Target, a secreted protein from Bacteroidota: MKKILLVCSLLCSILIFGQEKSGAKQFWENLQKQCGKSFEGEVKEGAANDTFRDKKLIMHIRNCDENTIRIPFFVGEDKSRTWVLSYKNDRIQLKHDHRHEDGSEDKVTQYGGTTSNSGSSTLQFFPADQQTCDLIPNAAANVWWITLDETSFTYNLRRIGSDRLFTVKFDITKTVPTPSAPWGWKD

Starting minibinder: DDDEEDRVEIFIDILEFIIRHTSDPKAKAELAKLVQKLKKLLNKFKALKKAPKKNRRQIRRVRREMRRLKRIARRAIDRYIDVILF

Backbone model:
């Protein structure tokens, strides 16, 4: 009786442990929980003359479907950028949607990459894909990565072989008013 | 040769993208001048290629200048592009 209960307890533990969600799935679900919210960002890494200095930086987790999350990133009055995340086959793809002020598509758009593994519940890496290399040859060694924990979301970019790192940190414990839609947004 | 036109057009597109998103007025002015030069040279190249045997020497000169400007454009893009791809 005690030996049978011990074996059953061990088998139940193995089954429960084996049903754990992957890092990518947990990250995806944790990001979905923030849907609808807007957060203010602060530059944590980058040069003093970088584009984002002296700008109000806001992210808005605006649209969340089963397999897609769209996150406008506002740089002052520049509403051209949306981070488009897609979940498929235990991988996450990041693409950058860029619009002109009139809502038309930029020629430099839809660059990014797909994670090469499941990552972790707090961290996902997006190396530049082949389409990005063809579009922007200088970006072939780019890696984006996103961190997400209970207090912060960070968006990060580095070109491998470079000593420069660009990071914006968003405090997700404090929401801010949502800006008007990014350029070219269609419901 | 069509490859050279396509690569100049790619650099123009990327330079204009940087100009739209950079907050550095010196970068905007520098890159705008470079874009103007590239566009003028590309238009001249396209016109000359309408009669390629007649314009062989001029096409050769324009290709050499295009290669020079492409090197300048590549260095400018390397300098400014990274954070803009955020």

The site combines a largely hydrophobic patch on the target's strands, including Phe73, Tyr155, Leu157 and Phe166, with nearby loops carrying Asp106 to Val108 and Ile136 to Asn138. The binder meets it with its first and third helices and its C-terminal residue. All structures and binding outcomes here are computed, and none has been tested experimentally.

## Round 1: position 82

Problem: The binder's Asp82, in helix 3, forms a salt bridge with the target's Arg159 and rests against Phe166. Is aspartate 82 to serine predicted to favour binding?

Solution: It is predicted to be neutral and is not kept. Serine loses the bridge but still meets Phe166. A new backbone hydrogen bond from binder Phe86 to target Trp83 may compensate.

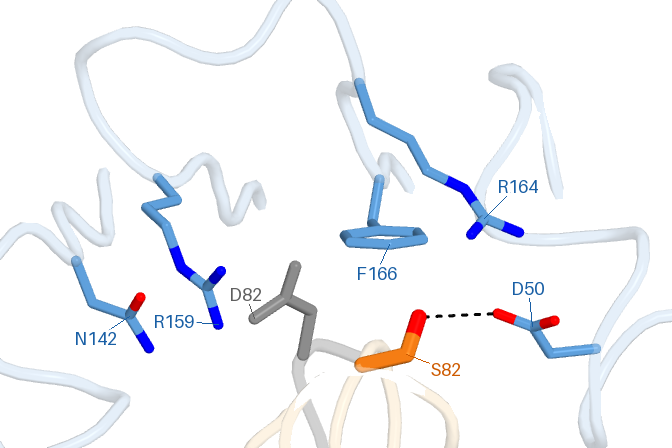
Aspartate 82 to serine near Arg159 and Phe166, with the old side chain gray, the new one orange and target residues blue. These views use one predicted model apiece and draw its polar contacts as dashes; a bond that most other predictions lack is treated as absent in the text.

## Round 2: position 70

Problem: Binder Lys70, in helix 3, has no lasting contact with the target. Is lysine 70 to serine expected to be enhancing, neutral or detrimental?

Solution: Neutral, so it is set aside. Serine also makes no stable contact, which probably explains the indifference.

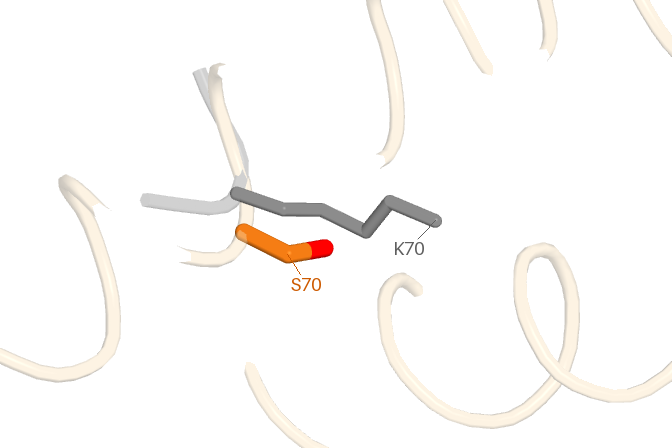
Lysine 70 to serine, with no target residue near enough to draw.

## Round 3: position 10

Problem: Binder Ile10, in helix 1, leans on target Pro137. Does isoleucine 10 to valine outperform the running best in predicted binding?

Solution: No, they perform alike, and isoleucine stays. The shorter valine leaves Pro137 and only grazes target Leu135, suggesting that the original contact contributes little.

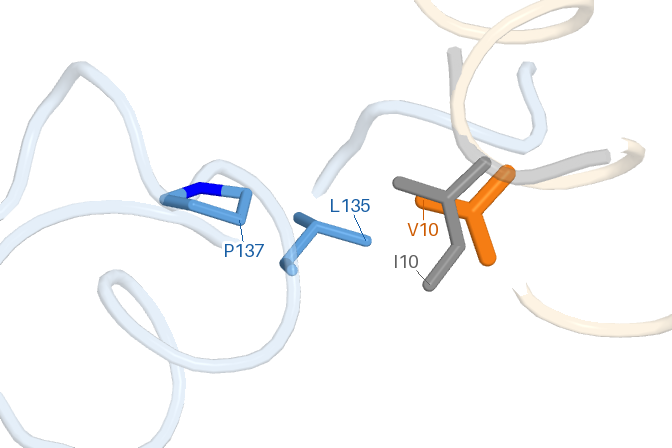
Isoleucine 10 to valine beside Leu135 and Pro137.

## Round 4: position 13

Problem: Binder Asp13, in helix 1, lies against target Lys107 and forms a salt bridge with it. How does aspartate 13 to glutamate compare with the running best in predicted affinity?

Solution: It matches closely and is not adopted. Glutamate preserves both interactions, so the charge seems to matter more than the length.

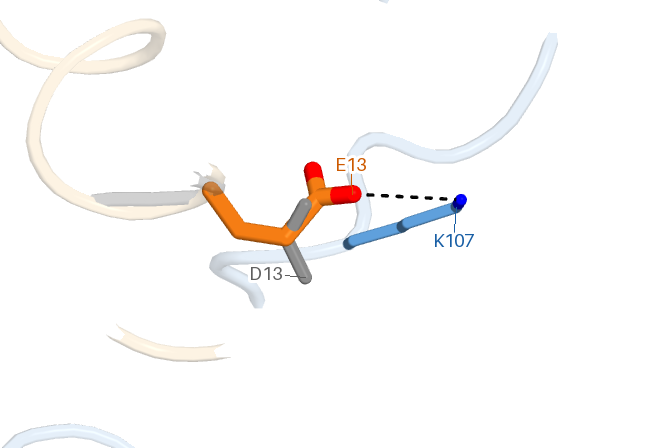
Aspartate 13 to glutamate beside Lys107.

## Round 5: position 74

Problem: Binder Arg74, in helix 3, only brushes target Asn138. Is arginine 74 to tyrosine a favourable change for predicted binding?

Solution: Yes, and this becomes the running best. Tyrosine settles against target Pro137 and Asn138 and makes a backbone hydrogen bond with Asn138. A flat ring probably covers this loop better than a flexible, charged chain.

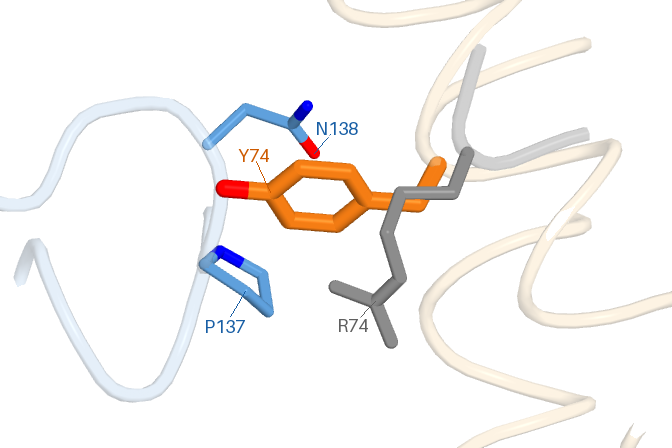
Arginine 74 to tyrosine beside Pro137 and Asn138.

## Round 6: position 82

Problem: With Tyr74 in place, binder Asp82 bridges to both Arg159 and Arg164 of the target and touches Phe166. How does aspartate 82 to serine now affect predicted affinity?

Solution: It is detrimental, and aspartate stays. Serine merely skims target Leu157 and Arg164, while binder Val83 and Ile84 lose contacts too. Aspartate engages more of the target than in round 1, which may explain why the same change now has a cost.

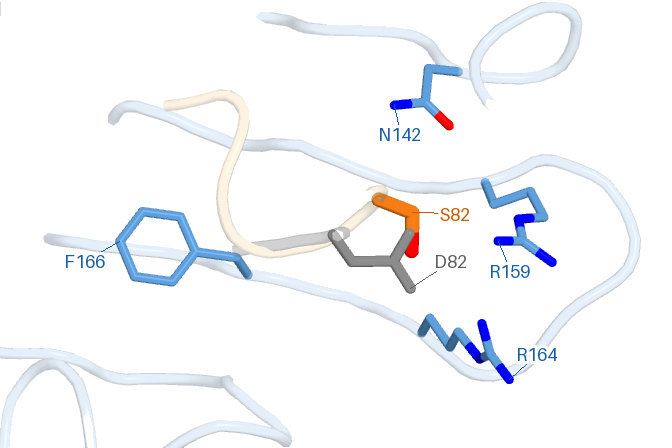
Aspartate 82 to serine near Arg159, Arg164 and Phe166.

## Round 7: position 60

Problem: Binder Arg60, in helix 3, has no regular partner on the target. Is arginine 60 to alanine predicted to outperform the running best?

Solution: No, they perform alike, and arginine remains. Alanine also stays clear of the target, as expected for a position outside the interface.

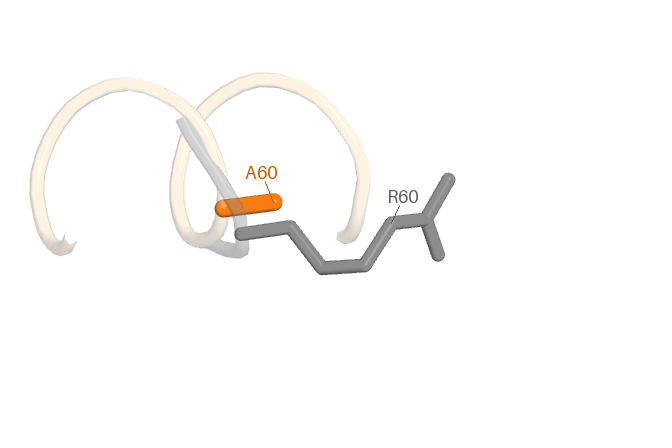
Arginine 60 to alanine, with no target residue within drawing range.

## Round 8: position 17

Problem: Binder Phe17, in helix 1, nestles against target His98, Asp106 and Val108. How does phenylalanine 17 to histidine compare in modelled affinity?

Solution: It falls short of the running best and is dropped. Histidine keeps those neighbours and hydrogen bonds to Asp106, but binder Tyr74, Val83 and Ile84 lose contacts. The added bond may not make up for a smaller, more polar ring.

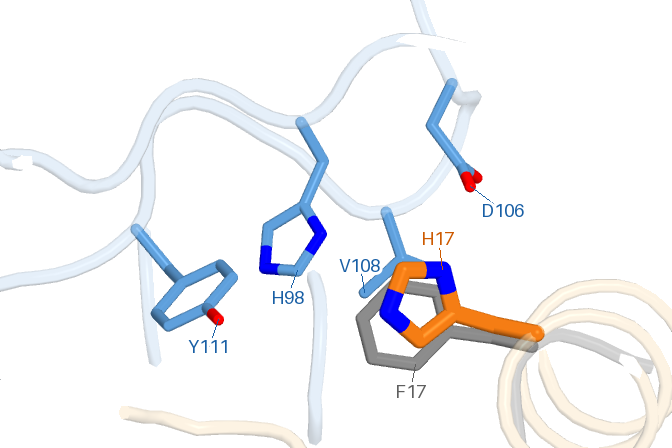
Phenylalanine 17 to histidine among His98, Asp106 and Val108.

## Round 9: position 10

Problem: In the running best, Ile10 only grazes target Asp134, Leu135 and Pro137. Is isoleucine 10 to alanine predicted to be favourable?

Solution: Yes, and it joins Tyr74 in the running best. Alanine makes no lasting contact, but binder Phe11 now meets Pro137, and binder Ser23 gains a backbone hydrogen bond with target Thr51. Removing bulk may let the helix settle better, something the smaller trim to valine in the earlier design may not achieve.

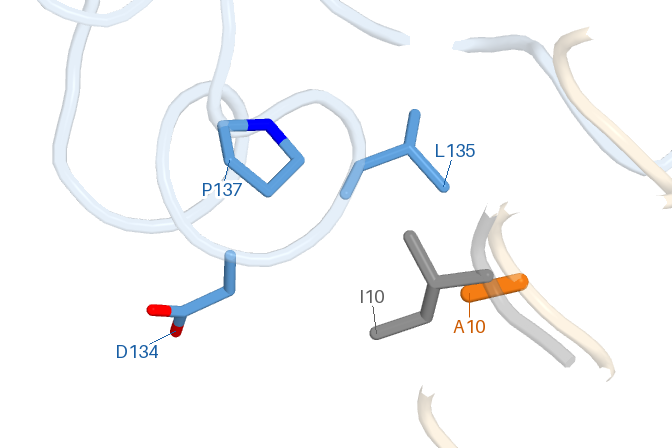
Isoleucine 10 to alanine near Asp134, Leu135 and Pro137.

## Round 10: position 86

Problem: The binder's terminal Phe86 sits among target Phe52, Phe73, Tyr155, Leu157, Phe166, Thr167 and Val168, with a backbone hydrogen bond to Trp83. What is the predicted effect of phenylalanine 86 to lysine?

Solution: Detrimental, so phenylalanine stays. Lysine forms a salt bridge with target Asp50 and retains only Phe52 and Phe166 of its former neighbours, while binder Asp82 loses its bridge to Arg159. The new charge pair probably cannot replace a ring filling a hydrophobic pocket.

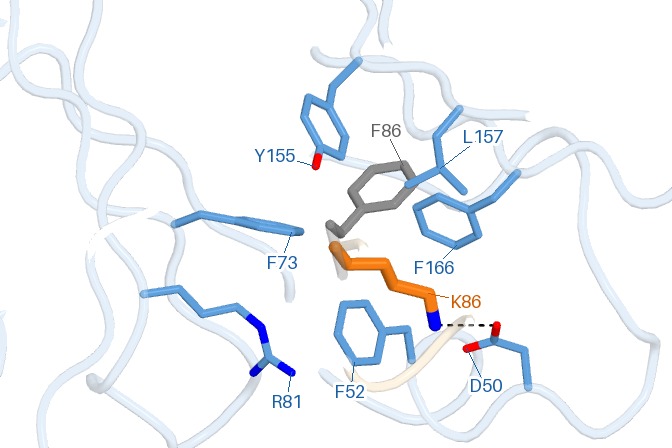
Phenylalanine 86 to lysine near Asp50, Phe52, Phe73 and Phe166.

## Round 11: position 17

Problem: Binder Phe17 lies against target His98, Asp106 and Val108. Does phenylalanine 17 to tryptophan outperform the running best in predicted binding?

Solution: No, it underperforms by a wide margin and is discarded. Tryptophan touches His98 and Val108 but loses Asp106. Its double ring may be too bulky, although the contacts alone do not explain so large a drop.

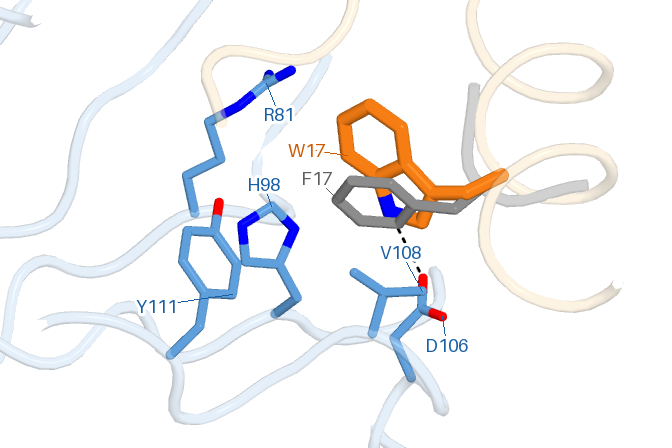
Phenylalanine 17 to tryptophan among His98, Asp106 and Val108.

## Round 12: position 17

Problem: Binder Phe17 still contacts target His98, Asp106 and Val108. How does phenylalanine 17 to tyrosine compare in predicted affinity?

Solution: It falls short and is not kept. Tyrosine retains those contacts and hydrogen bonds to His98, but binder Ser23 loses its bond with target Thr51. As with histidine, an added polar group appears not to suit this spot.

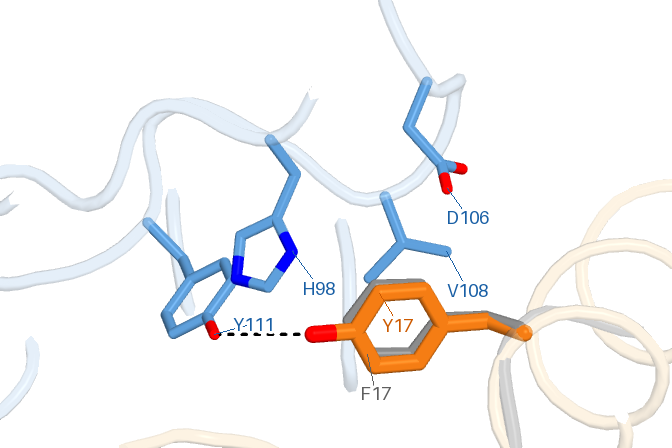
Phenylalanine 17 to tyrosine beside His98, Asp106 and Val108.

## Round 13: position 21

Problem: Binder His21, in helix 1, hydrogen bonds to target Asp78. Is histidine 21 to lysine expected to help binding?

Solution: It is neither helpful nor harmful, and histidine stays. Lysine bonds instead to target Ser80 and His98 but brings its positive charge close to Arg81. The gains and losses may cancel.

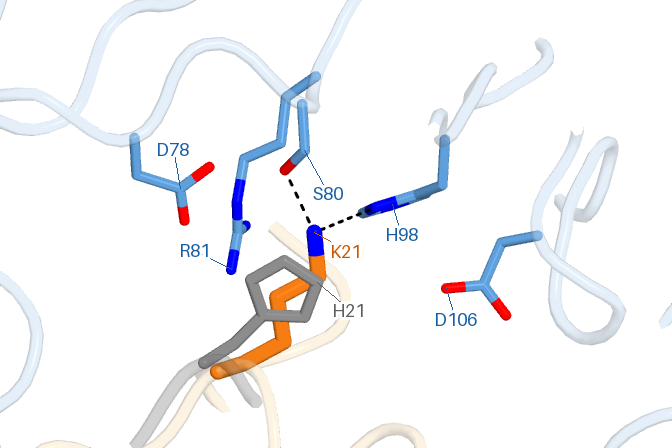
Histidine 21 to lysine near Asp78, Ser80, Arg81 and His98.

## Round 14: position 85

Problem: Binder Leu85, ending helix 3, fits against target Tyr111 and Ile136 and makes backbone hydrogen bonds with Tyr111 and Trp144. Is leucine 85 to lysine predicted to be enhancing, neutral or detrimental?

Solution: Strongly detrimental, so leucine stays. The binder shifts on the target, and lysine trades all of leucine's partners for Phe52, Phe166 and a salt bridge with Asp50. Binder Ser23 and Asp82 also lose contacts. A charge probably cannot occupy leucine's hydrophobic seat.

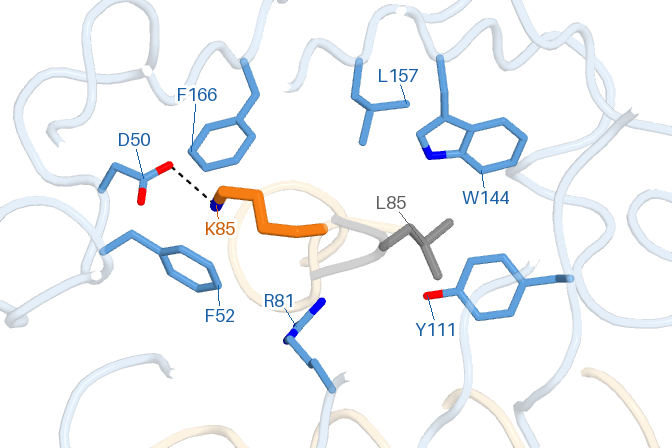
Leucine 85 to lysine near Asp50, Phe52, Tyr111 and Trp144.

## Round 15: position 85

Problem: Binder Leu85 holds target Tyr111 and Ile136, and its backbone bonds to Tyr111 and Trp144. Is leucine 85 to methionine predicted to outperform the running best?

Solution: No, it underperforms and is dropped. Methionine touches target Phe166 instead, the backbone bonds disappear, and binder Ser23 and Asp82 again lose contacts. Hydrophobicity alone seems insufficient, and leucine's branched shape may be what positions this end.

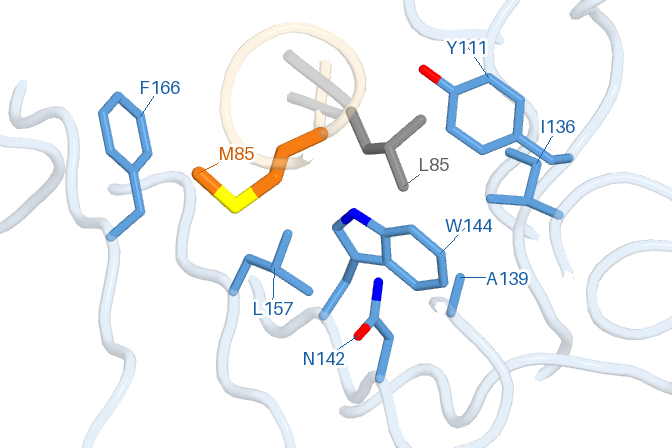
Leucine 85 to methionine near Tyr111, Ile136, Trp144 and Phe166.

## Round 16: position 77

Problem: Binder Ile77, in helix 3, rests on target Asn138. How does isoleucine 77 to alanine compare in computed affinity?

Solution: It closely matches the running best, which is left unchanged. Alanine hardly reaches Asn138, while binder Phe86 gains side-chain contact with target Trp83. Isoleucine's hold on the polar asparagine is probably minor.

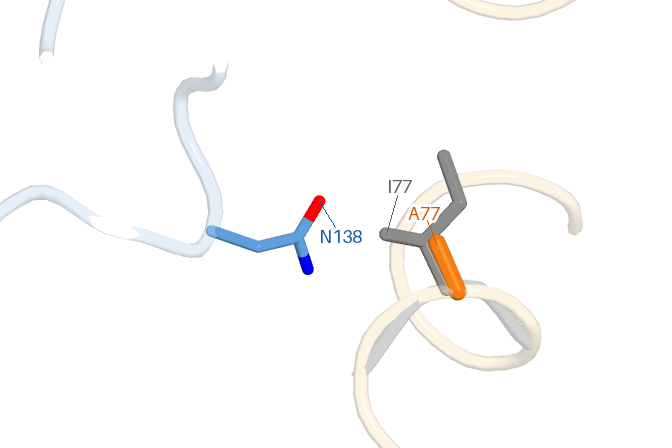
Isoleucine 77 to alanine beside Asn138.

## Round 17: position 17

Problem: The ring of binder Phe17 meets target His98, Asp106 and Val108. Is phenylalanine 17 to methionine favourable for predicted binding?

Solution: No, it is unfavourable, and phenylalanine stays. Methionine reaches the same residues, but binder Asp82 loses target Arg159 and Phe166. A flexible chain may brace the helix less well than a ring.

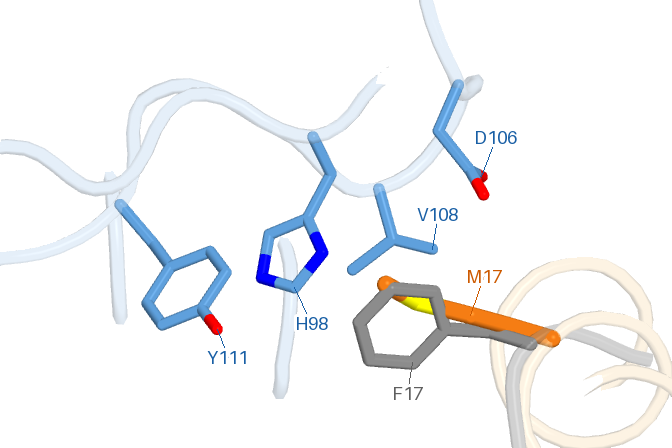
Phenylalanine 17 to methionine among His98, Asp106 and Val108.

## What the predictions favor

The best design comes from round 9. It carries arginine 74 to tyrosine and isoleucine 10 to alanine, and is predicted to bind better than the start, with a confidently modelled interface.

Final sequence: DDDEEDRVEAFIDILEFIIRHTSDPKAKAELAKLVQKLKKLLNKFKALKKAPKKNRRQIRRVRREMRRLKRIAYRAIDRYIDVILF

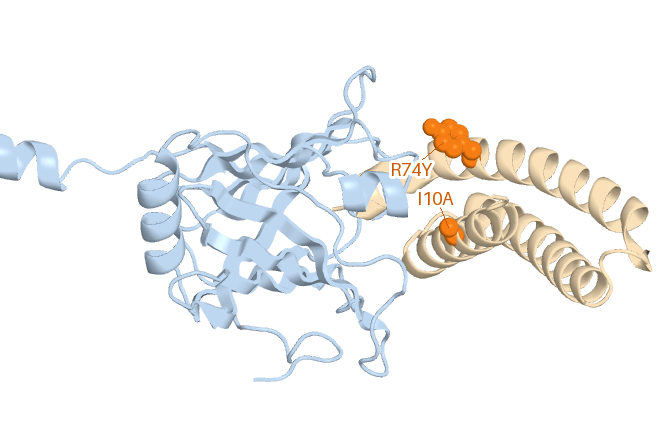
The final complex, with the target pale blue, the binder pale orange and side chains that differ from the start as orange spheres.

The predictions favor closely fitting hydrophobic anchors on the binder: Phe86 in the target's pocket around Phe73 and Tyr155, Leu85 against Tyr111 and Ile136, and Phe17 against His98 and Val108. They also favor tyrosine at binder position 74 over the target's Pro137 and Asn138 and, alongside it, a small residue at 10 and aspartate at 82 facing Arg159 and Arg164.

Binder position 13 accepts either acid, and positions 21, 60, 70 and 77 tolerate the changes tried. The things to avoid are lysine at 85 or 86, methionine at 85, and a larger, more polar or more flexible side chain at 17. At these anchors, a new hydrogen bond or salt bridge is not predicted to repay a poorer fit.